# Fitting an antibody to a charged site on a ChrB domain

A surface that mixes acidic, basic and aromatic side chains poses a chemical problem: a binder must cover the rings while finding partners for closely spaced charges of both signs. Here that surface spans helices and loops of a ChrB C-terminal domain-containing protein from Actinomycetes, and the binder is an antibody Fv.

Target sequence: MRWATRAGVHIDRAACAWLIRRFLDPDAEFVFVSDAAEVPADSTPFDMRGVELGHHGGDCSFETILRRHELTDPVLWRIAEIVHEADLDDERFDAPEAPGLDVVLRGLSMTGDDEHTLTISGPVFDGLYEFHRRRLLLGREPA

Starting Fv: VH: QVQLQQSRAELARPGASVKMSCKASGYTFTSKIMQWVKQRPGQALEWIGYINIKKGDTKNNQKFKDKATLTADKSSSTAYMQLSSLTSDDSAVYYCARGYYSFDYWGQGTTLTVSS VL: DIVLTQSPAILSVTPGDSVSLSCRASQSIIPLLHWYQQRSHESPRLLITYAALLESGIPSRFSGNGSGTDFTLNINSVETEDFGMYFCQQSEDDTKTFGGGTKLEIK

Predicted complex (target, then binder):
Amino acid sequence: MRWATRAGVHIDRAACAWLIRRFLDPDAEFVFVSDAAEVPADSTPFDMRGVELGHHGGDCSFETILRRHELTDPVLWRIAEIVHEADLDDERFDAPEAPGLDVVLRGLSMTGDDEHTLTISGPVFDGLYEFHRRRLLLGREPA
Amino acid sequence: QVQLQQSRAELARPGASVKMSCKASGYTFTSKIMQWVKQRPGQALEWIGYINIKKGDTKNNQKFKDKATLTADKSSSTAYMQLSSLTSDDSAVYYCARGYYSFDYWGQGTTLTVSS
Amino acid sequence: DIVLTQSPAILSVTPGDSVSLSCRASQSIIPLLHWYQQRSHESPRLLITYAALLESGIPSRFSGNGSGTDFTLNINSVETEDFGMYFCQQSEDDTKTFGGGTKLEIK
């Protein structure tokens, strides 16, 4: 399926694209637009002003997608804290990964276009997921 | 070491107001949400509301909207809860706790007794 | 409001027994369920987040599972320090509802 989001990929948008491709639609194609009015008719919009899969009630778009699709994976909910902490300045969560991840993804967005950023950030979020998945399996932090 | 140190037990008459404190140490006070929770003897924990310390925004359980007022003083790393128009139903232990989805550190509790 | 129903209300065991505590939600809360221990005359202590993630410093004999409406806290080989109250709490909505608790007591 096609999924549309705002151009200028930052951490919430990159995490949402990863979440969509890994957990919702393994054949996801991403289209980058300037606002919701430019969303193609055959595309599902996310992470932009005024869309269903965007920021709502203090949630980042990643949290909104988890809620709307009823995703029950506890590792995804731990990642949601990290993405929220990096994307919003409301200081809700204790996520030591967030500032570093935010800087890296901002830097990646400066080295290429949005497709380049998503291509590289995918494996980054795969690694983040695996780290916390092993924490769940071990009942403690992995080595 | 994270600590939340709450104020001493309170004894109050019906109709009065009381203001409780929760002093935080061992972390950056403005980096976390502060929650308030009520526990009456033999009953479940009941969420009162929270304050975003950095922004000053509050959210209250609708049940406590006109009962509890949440504030904070960043310079003293202290959160406050004022309970107004006290009744015997307000007799409980009141906890502060930090966090948003889950509450990872709790104060020791402040006991409020409301009696005529 | 989301109602959390904990069962049993009281669970009497001998140290070394393995036990399971139930928490059921009146509607789906995804995995936004958290477990706390409250020993006599103490404040609550967070054990598990998101149904299954063990908090730092909590012994590995504690584990959790479930999603949707049915959640379980497991204690493998109960130790004497484990006796007390156990509460579940949801955070799917803004009301942060708590369950009524299960008392784990020595038999």

All structures and binding effects here are predictions, with no experiment behind them. Numbering is sequential along each chain and follows no antibody scheme. Each mutant is made from, and compared with, the best design so far, called the template.

## 1. Heavy-chain Y100N and light-chain E92I

What follows from Y100N in CDR-H3 together with E92I in CDR-L3?

The mutant roughly matches the template in silico and is not kept. Like the tyrosine, heavy-chain N100 hydrogen-bonds to target R92 and rests against R92 and F93. Light-chain I92 loses the salt bridge to target R67 but keeps the backbone hydrogen bond, which needs no particular side chain. The retained contacts may be the ones that matter.

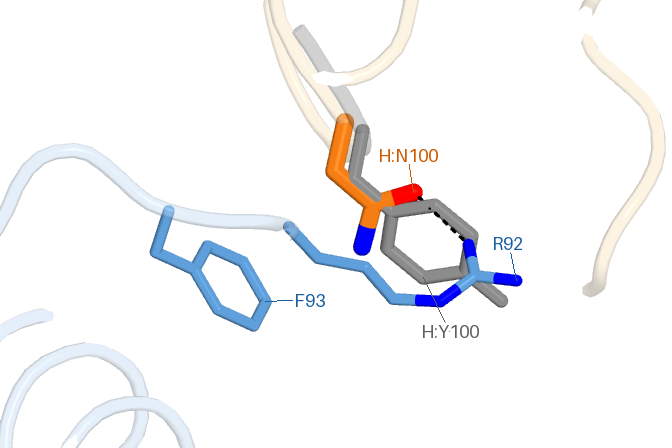
Heavy-chain Y100N is shown with the old side chain gray, the new one orange, and target R92 and F93 blue. In every panel, a dashed line is a polar contact in that particular model; only those that persist from model to model count as bonds in the text.

## 2. Light-chain L32T and E55K

How does the design fare with L32T in CDR-L1 and E55K in CDR-L2?

It underperforms severely in silico, and the template stays. In the template, light-chain L32 touches target W77, and light-chain E55 forms a salt bridge with target R78. The mutant cannot be placed reliably, so the cause is uncertain: threonine offers the tryptophan less nonpolar surface, and lysine could repel the arginine.

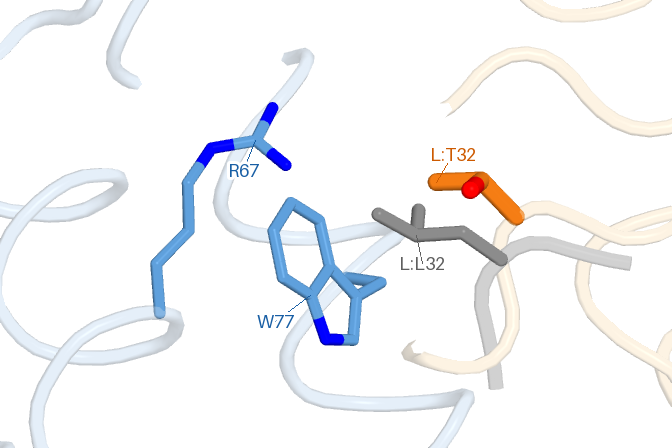
Light-chain L32T appears beside target R67 and W77.

## 3. Heavy-chain K32R and light-chain E55D

Do K32R in CDR-H1 and E55D in CDR-L2, both preserving charge, make a difference?

The pair outperforms the template in silico, and both replacements are carried forward. Heavy-chain K32 lies against target D94, whereas arginine also reaches F93 and hydrogen-bonds to the backbone of target R92. The shorter light-chain D55 gives up the salt bridge to target R78, and light-chain T49 loses its hydrogen bond to that residue. Arginine's broad guanidinium group may outweigh those losses, though neither replacement is tested alone.

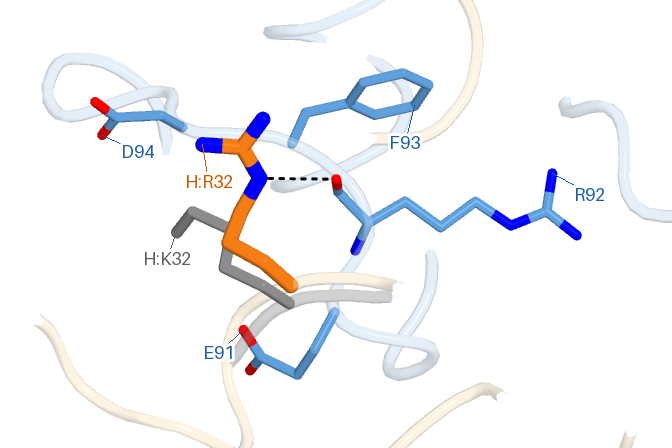
Heavy-chain K32R is drawn with target E91, R92, F93 and D94.

## 4. Heavy-chain Y100F and light-chain P31Y

What happens when Y100F in CDR-H3 accompanies P31Y in CDR-L1?

This mutant underperforms by a wide margin in silico and is dropped. The template's heavy-chain Y100 hydrogen-bonds to target R92, while light-chain P31 nestles against target T72 and W77. No dependable binding geometry emerges for the mutant. Phenylalanine lacks the hydroxyl, and tyrosine may be too bulky for proline's place, so either could be responsible.

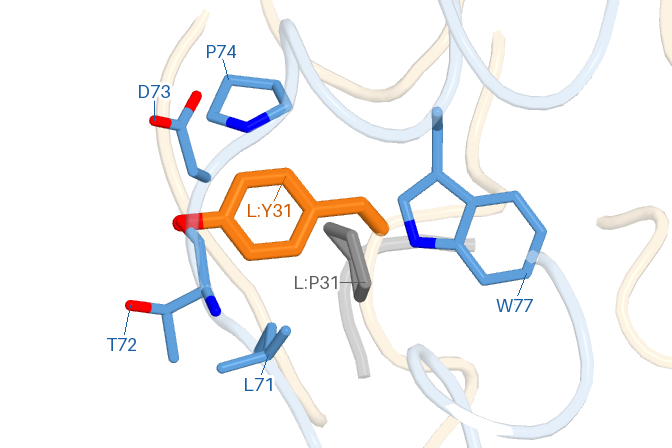
Light-chain P31Y is shown near target T72, P74 and W77.

## 5. Light-chain P31G and L53Y

How do P31G in CDR-L1 and L53Y in CDR-L2 play out?

Together they underperform in silico, leaving the template unchanged. Light-chain L53 touches target L136; tyrosine adds packing with P74, R78 and R135 and hydrogen bonds to H132 and R135. Light-chain G31, however, only grazes target T72, and both it and neighbouring I30 lose target W77.

Farther away, heavy-chain R32 gains a hydrogen bond to the target F93 backbone, but heavy-chain K55 loses its salt bridge to target D89, and heavy-chain D104 nears the similarly charged target D94. Losing proline's rigidity and packing plausibly costs more than the new contacts return.

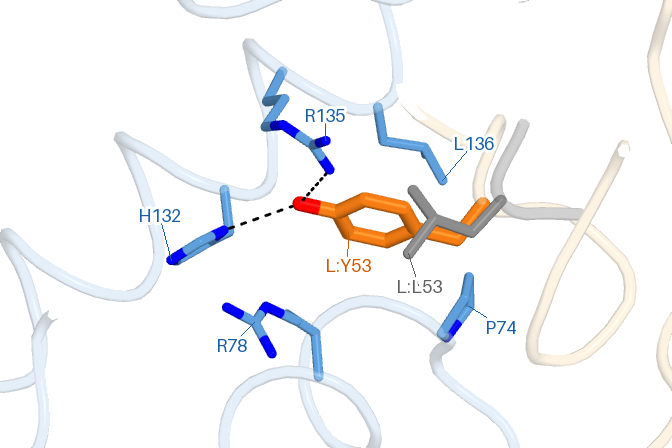
Light-chain L53Y appears with target P74, R78, H132, R135 and L136.

## 6. Light-chain T49V and Y50E

What is the effect of framework T49V with Y50E in CDR-L2?

In silico, the mutant greatly underperforms, so neither is kept. Light-chain T49 has no stable contact in this template, but light-chain Y50 lies against target P74, W77 and E81 and hydrogen-bonds to E81. The mutant's placement is unresolved. A likely liability is glutamate, which removes the ring and could put acid against acid.

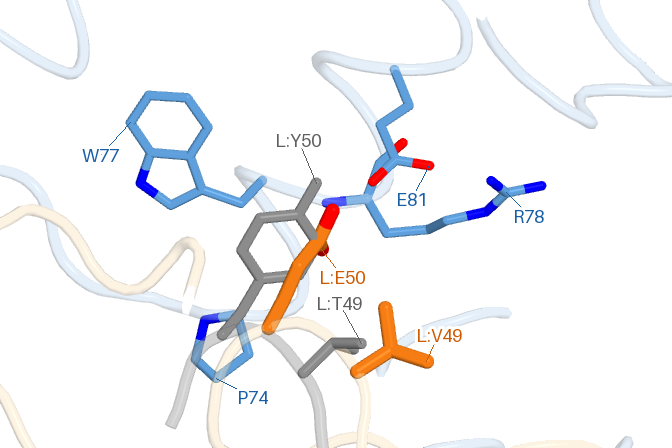
Light-chain Y50E and T49V are drawn with target P74, W77, R78 and E81.

## 7. Light-chain S28H

Does the single replacement S28H in CDR-L1 matter?

It underperforms the template in silico and is set aside. Serine and histidine both merely brush target E70, so their own contacts do not explain the result. Light-chain I30 does lose its packing against E70, suggesting that the larger side chain disturbs the loop.

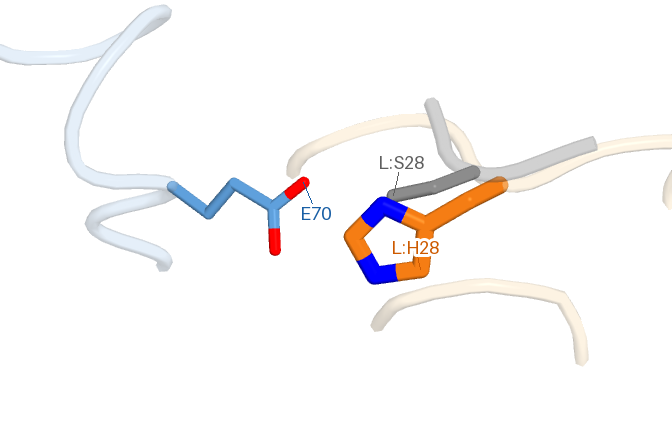
Light-chain S28H is shown beside target E70.

## 8. Heavy-chain R32H and light-chain S91R

Where do R32H in CDR-H1 and S91R in CDR-L3 leave the design?

It underperforms sharply in silico, and the template stands. Heavy-chain R32 engages target R92, F93 and D94 in the template, while light-chain S91 has no lasting target partner. Without a trustworthy mutant complex, explanations are tentative: histidine may lack arginine's reach, or the new light-chain arginine may crowd the interface.

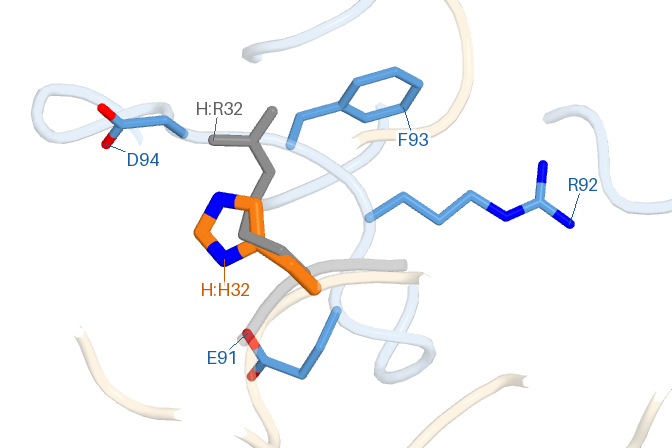
Heavy-chain R32H, laid onto the earlier design's pose, appears with target E91, R92, F93 and D94.

## 9. Heavy-chain Y101L and light-chain L53R

What comes of pairing Y101L in CDR-H3 with L53R in CDR-L2?

The combination underperforms heavily in silico and is discarded. In the template, heavy-chain Y101 hydrogen-bonds to target E63 and R67 and sits against W77 and F93, while light-chain L53 meets target L136. The mutant's contacts cannot be read with confidence. Leucine's side chain cannot form those hydrogen bonds, and arginine may suit the nonpolar L136 poorly.

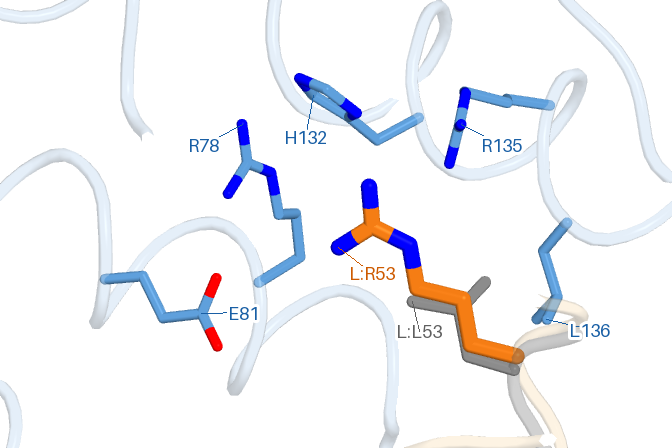
Light-chain L53R is drawn with target R78, E81, H132, R135 and L136.

## 10. Heavy-chain N52L and light-chain P31E

How does a mutant with N52L in CDR-H2 and P31E in CDR-L1 compare?

It underperforms by a long way in silico, so the template remains. Heavy-chain L52 touches target D90 but cannot reproduce asparagine's hydrogen bond to its backbone. Heavy-chain K55 trades its salt bridge with target D89 for a backbone hydrogen bond and leaves D90.

Light-chain E31 keeps target T72, adds D73 and P74, and hydrogen-bonds to the D73 backbone, yet both it and light-chain I30 lose target W77. Uncovering that tryptophan may be costly, as in the glycine mutant, though the heavy-chain losses could matter as much.

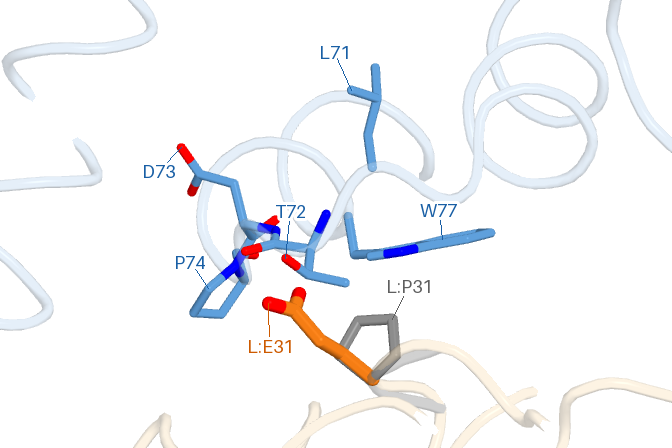
Light-chain P31E appears with target L71, T72, D73, P74 and W77.

## 11. Heavy-chain S31L and light-chain T49E

What do S31L in CDR-H1 and T49E in the light-chain framework produce?

The mutant strongly underperforms in silico and is not adopted. Heavy-chain S31 skims target E85, E91, R92 and F93, whereas leucine settles against E91 alone. Light-chain T49 has no steady partner here; glutamate gains a salt bridge to target R78 but also approaches target E81. That repulsion, or a greasy leucine among charged residues, may outweigh the gain.

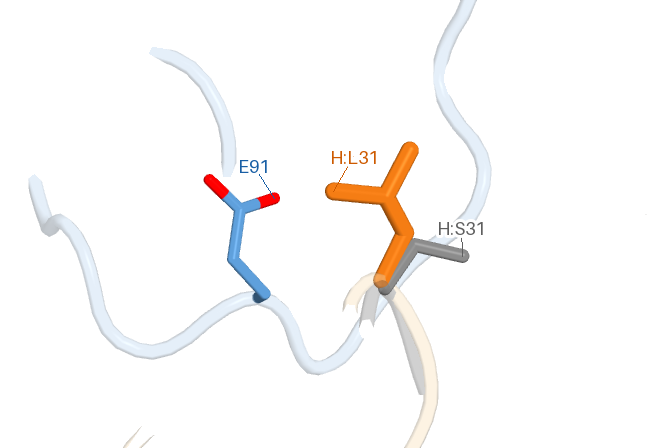
Heavy-chain S31L is shown next to target E91.

## 12. Heavy-chain Y101R

What does Y101R in CDR-H3 do on its own?

It outperforms the template in silico and is carried forward. Arginine keeps tyrosine's packing against target W77 and F93, and exchanges the hydrogen bonds to E63 and R67 for salt bridges with D59 and E63. Its long, flat-ended side chain seems to serve both rings and acids well enough to offset the nearby positive charge of target R67.

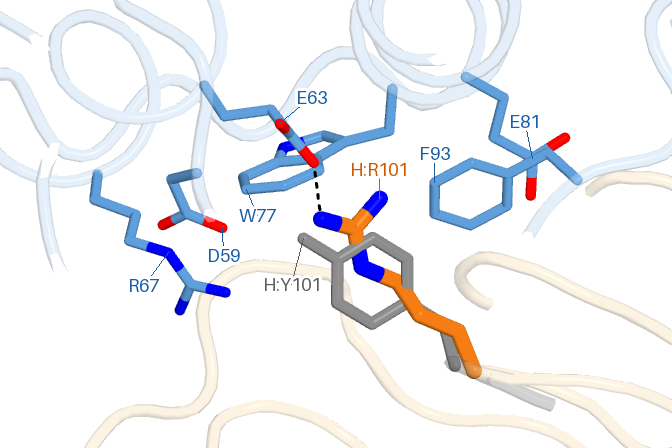
Heavy-chain Y101R is drawn with target D59, E63, R67, W77, E81 and F93.

## 13. Heavy-chain K54N and R101F

How does the design respond to K54N in CDR-H2 and R101F in CDR-H3?

In silico it underperforms drastically, and the template is retained. Heavy-chain N54 still touches target E91 but lacks lysine's salt bridge. Heavy-chain F101 keeps target F93 while losing W77 and the salt bridges to D59 and E63. Both replacements remove a positive partner for target acids, a likely cause that cannot be divided between them.

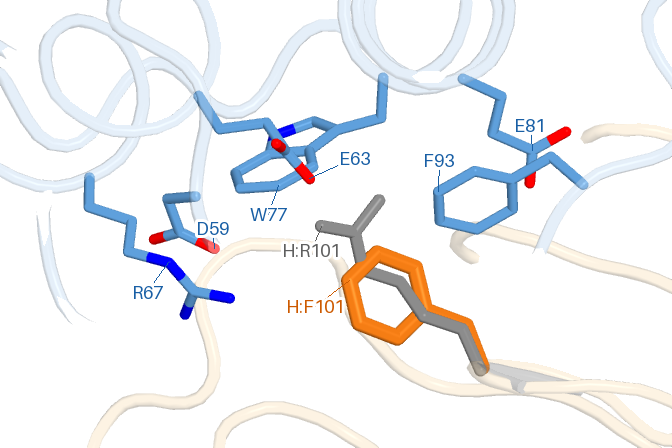
Heavy-chain R101F appears with target D59, E63, R67, W77, E81 and F93.

## 14. Light-chain L53I and E92Y

What results from L53I in CDR-L2 with E92Y in CDR-L3?

The mutant outperforms the template in silico, and both replacements are kept. Light-chain I53 touches target P74 and L136, as leucine does in this template. Light-chain Y92 loses the salt bridge to target R67 but preserves the backbone hydrogen bond. These contacts do not explain the gain, and neither replacement can be credited alone.

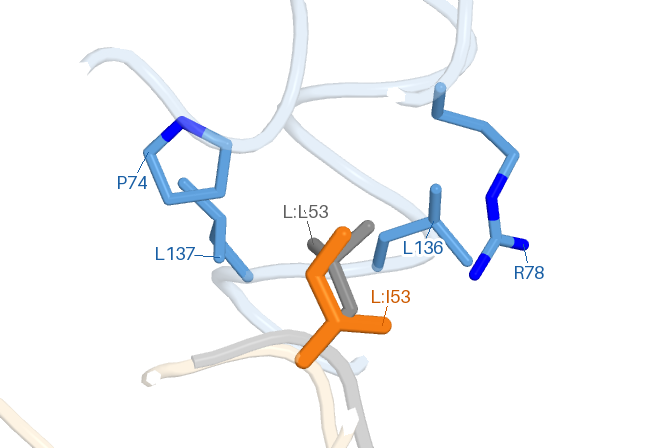
Light-chain L53I is shown with target P74, R78, L136 and L137.

## The resulting design

Mutant 14 is the best overall and far outperforms the starting Fv in silico. It carries heavy-chain K32R and Y101R with light-chain L53I, E55D and E92Y.

Final Fv: VH: QVQLQQSRAELARPGASVKMSCKASGYTFTSRIMQWVKQRPGQALEWIGYINIKKGDTKNNQKFKDKATLTADKSSSTAYMQLSSLTSDDSAVYYCARGYRSFDYWGQGTTLTVSS VL: DIVLTQSPAILSVTPGDSVSLSCRASQSIIPLLHWYQQRSHESPRLLITYAAILDSGIPSRFSGNGSGTDFTLNINSVETEDFGMYFCQQSYDDTKTFGGGTKLEIK

Its interface is confidently predicted, although some contacts shift. Heavy-chain R32 is no longer among the clear contacts, heavy-chain R101 keeps its salt bridge to target E63 but not D59, and light-chain T49 again hydrogen-bonds to target R78.

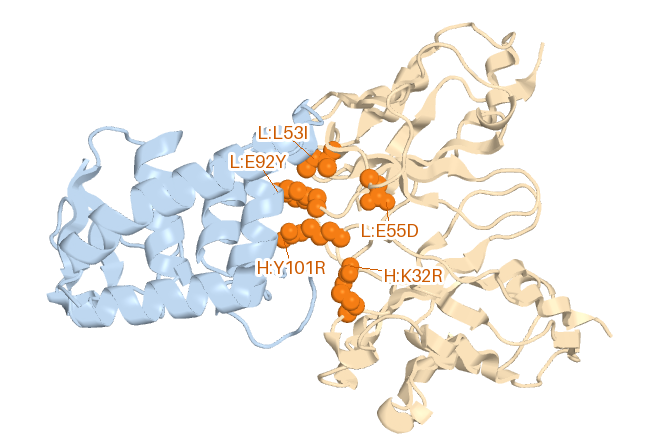
The whole final complex shows the target in pale blue, the binder in pale orange, and side chains that differ from the start as orange spheres.

## What this target wants from a binder

On the heavy chain, the predictions favor arginine at position 101, pairing with target E63 while covering W77 and F93. This is the only gain traced to a single replacement. The target's loop from D89 to F93 appears best served by heavy-chain hydrogen bonders at 52 and 100, a positive charge at 54, and packing from I33 and K55. Arginine at heavy-chain 32 is favored in combination with light-chain D55.

On the light chain, the predictions favor nonpolar I30, P31 and L32 around target W77, tyrosine at 50 to pack there and hydrogen-bond to target E81, and a branched nonpolar residue at 53 against target P74 and L136. Light-chain position 92 holds target R67 through its backbone and need not be acidic.

The models argue against uncovering target W77, placing acids near target E81, removing positive partners from the target's acids, and putting histidine at light-chain 28. Most of these warnings rest on paired replacements, so they remain inferences.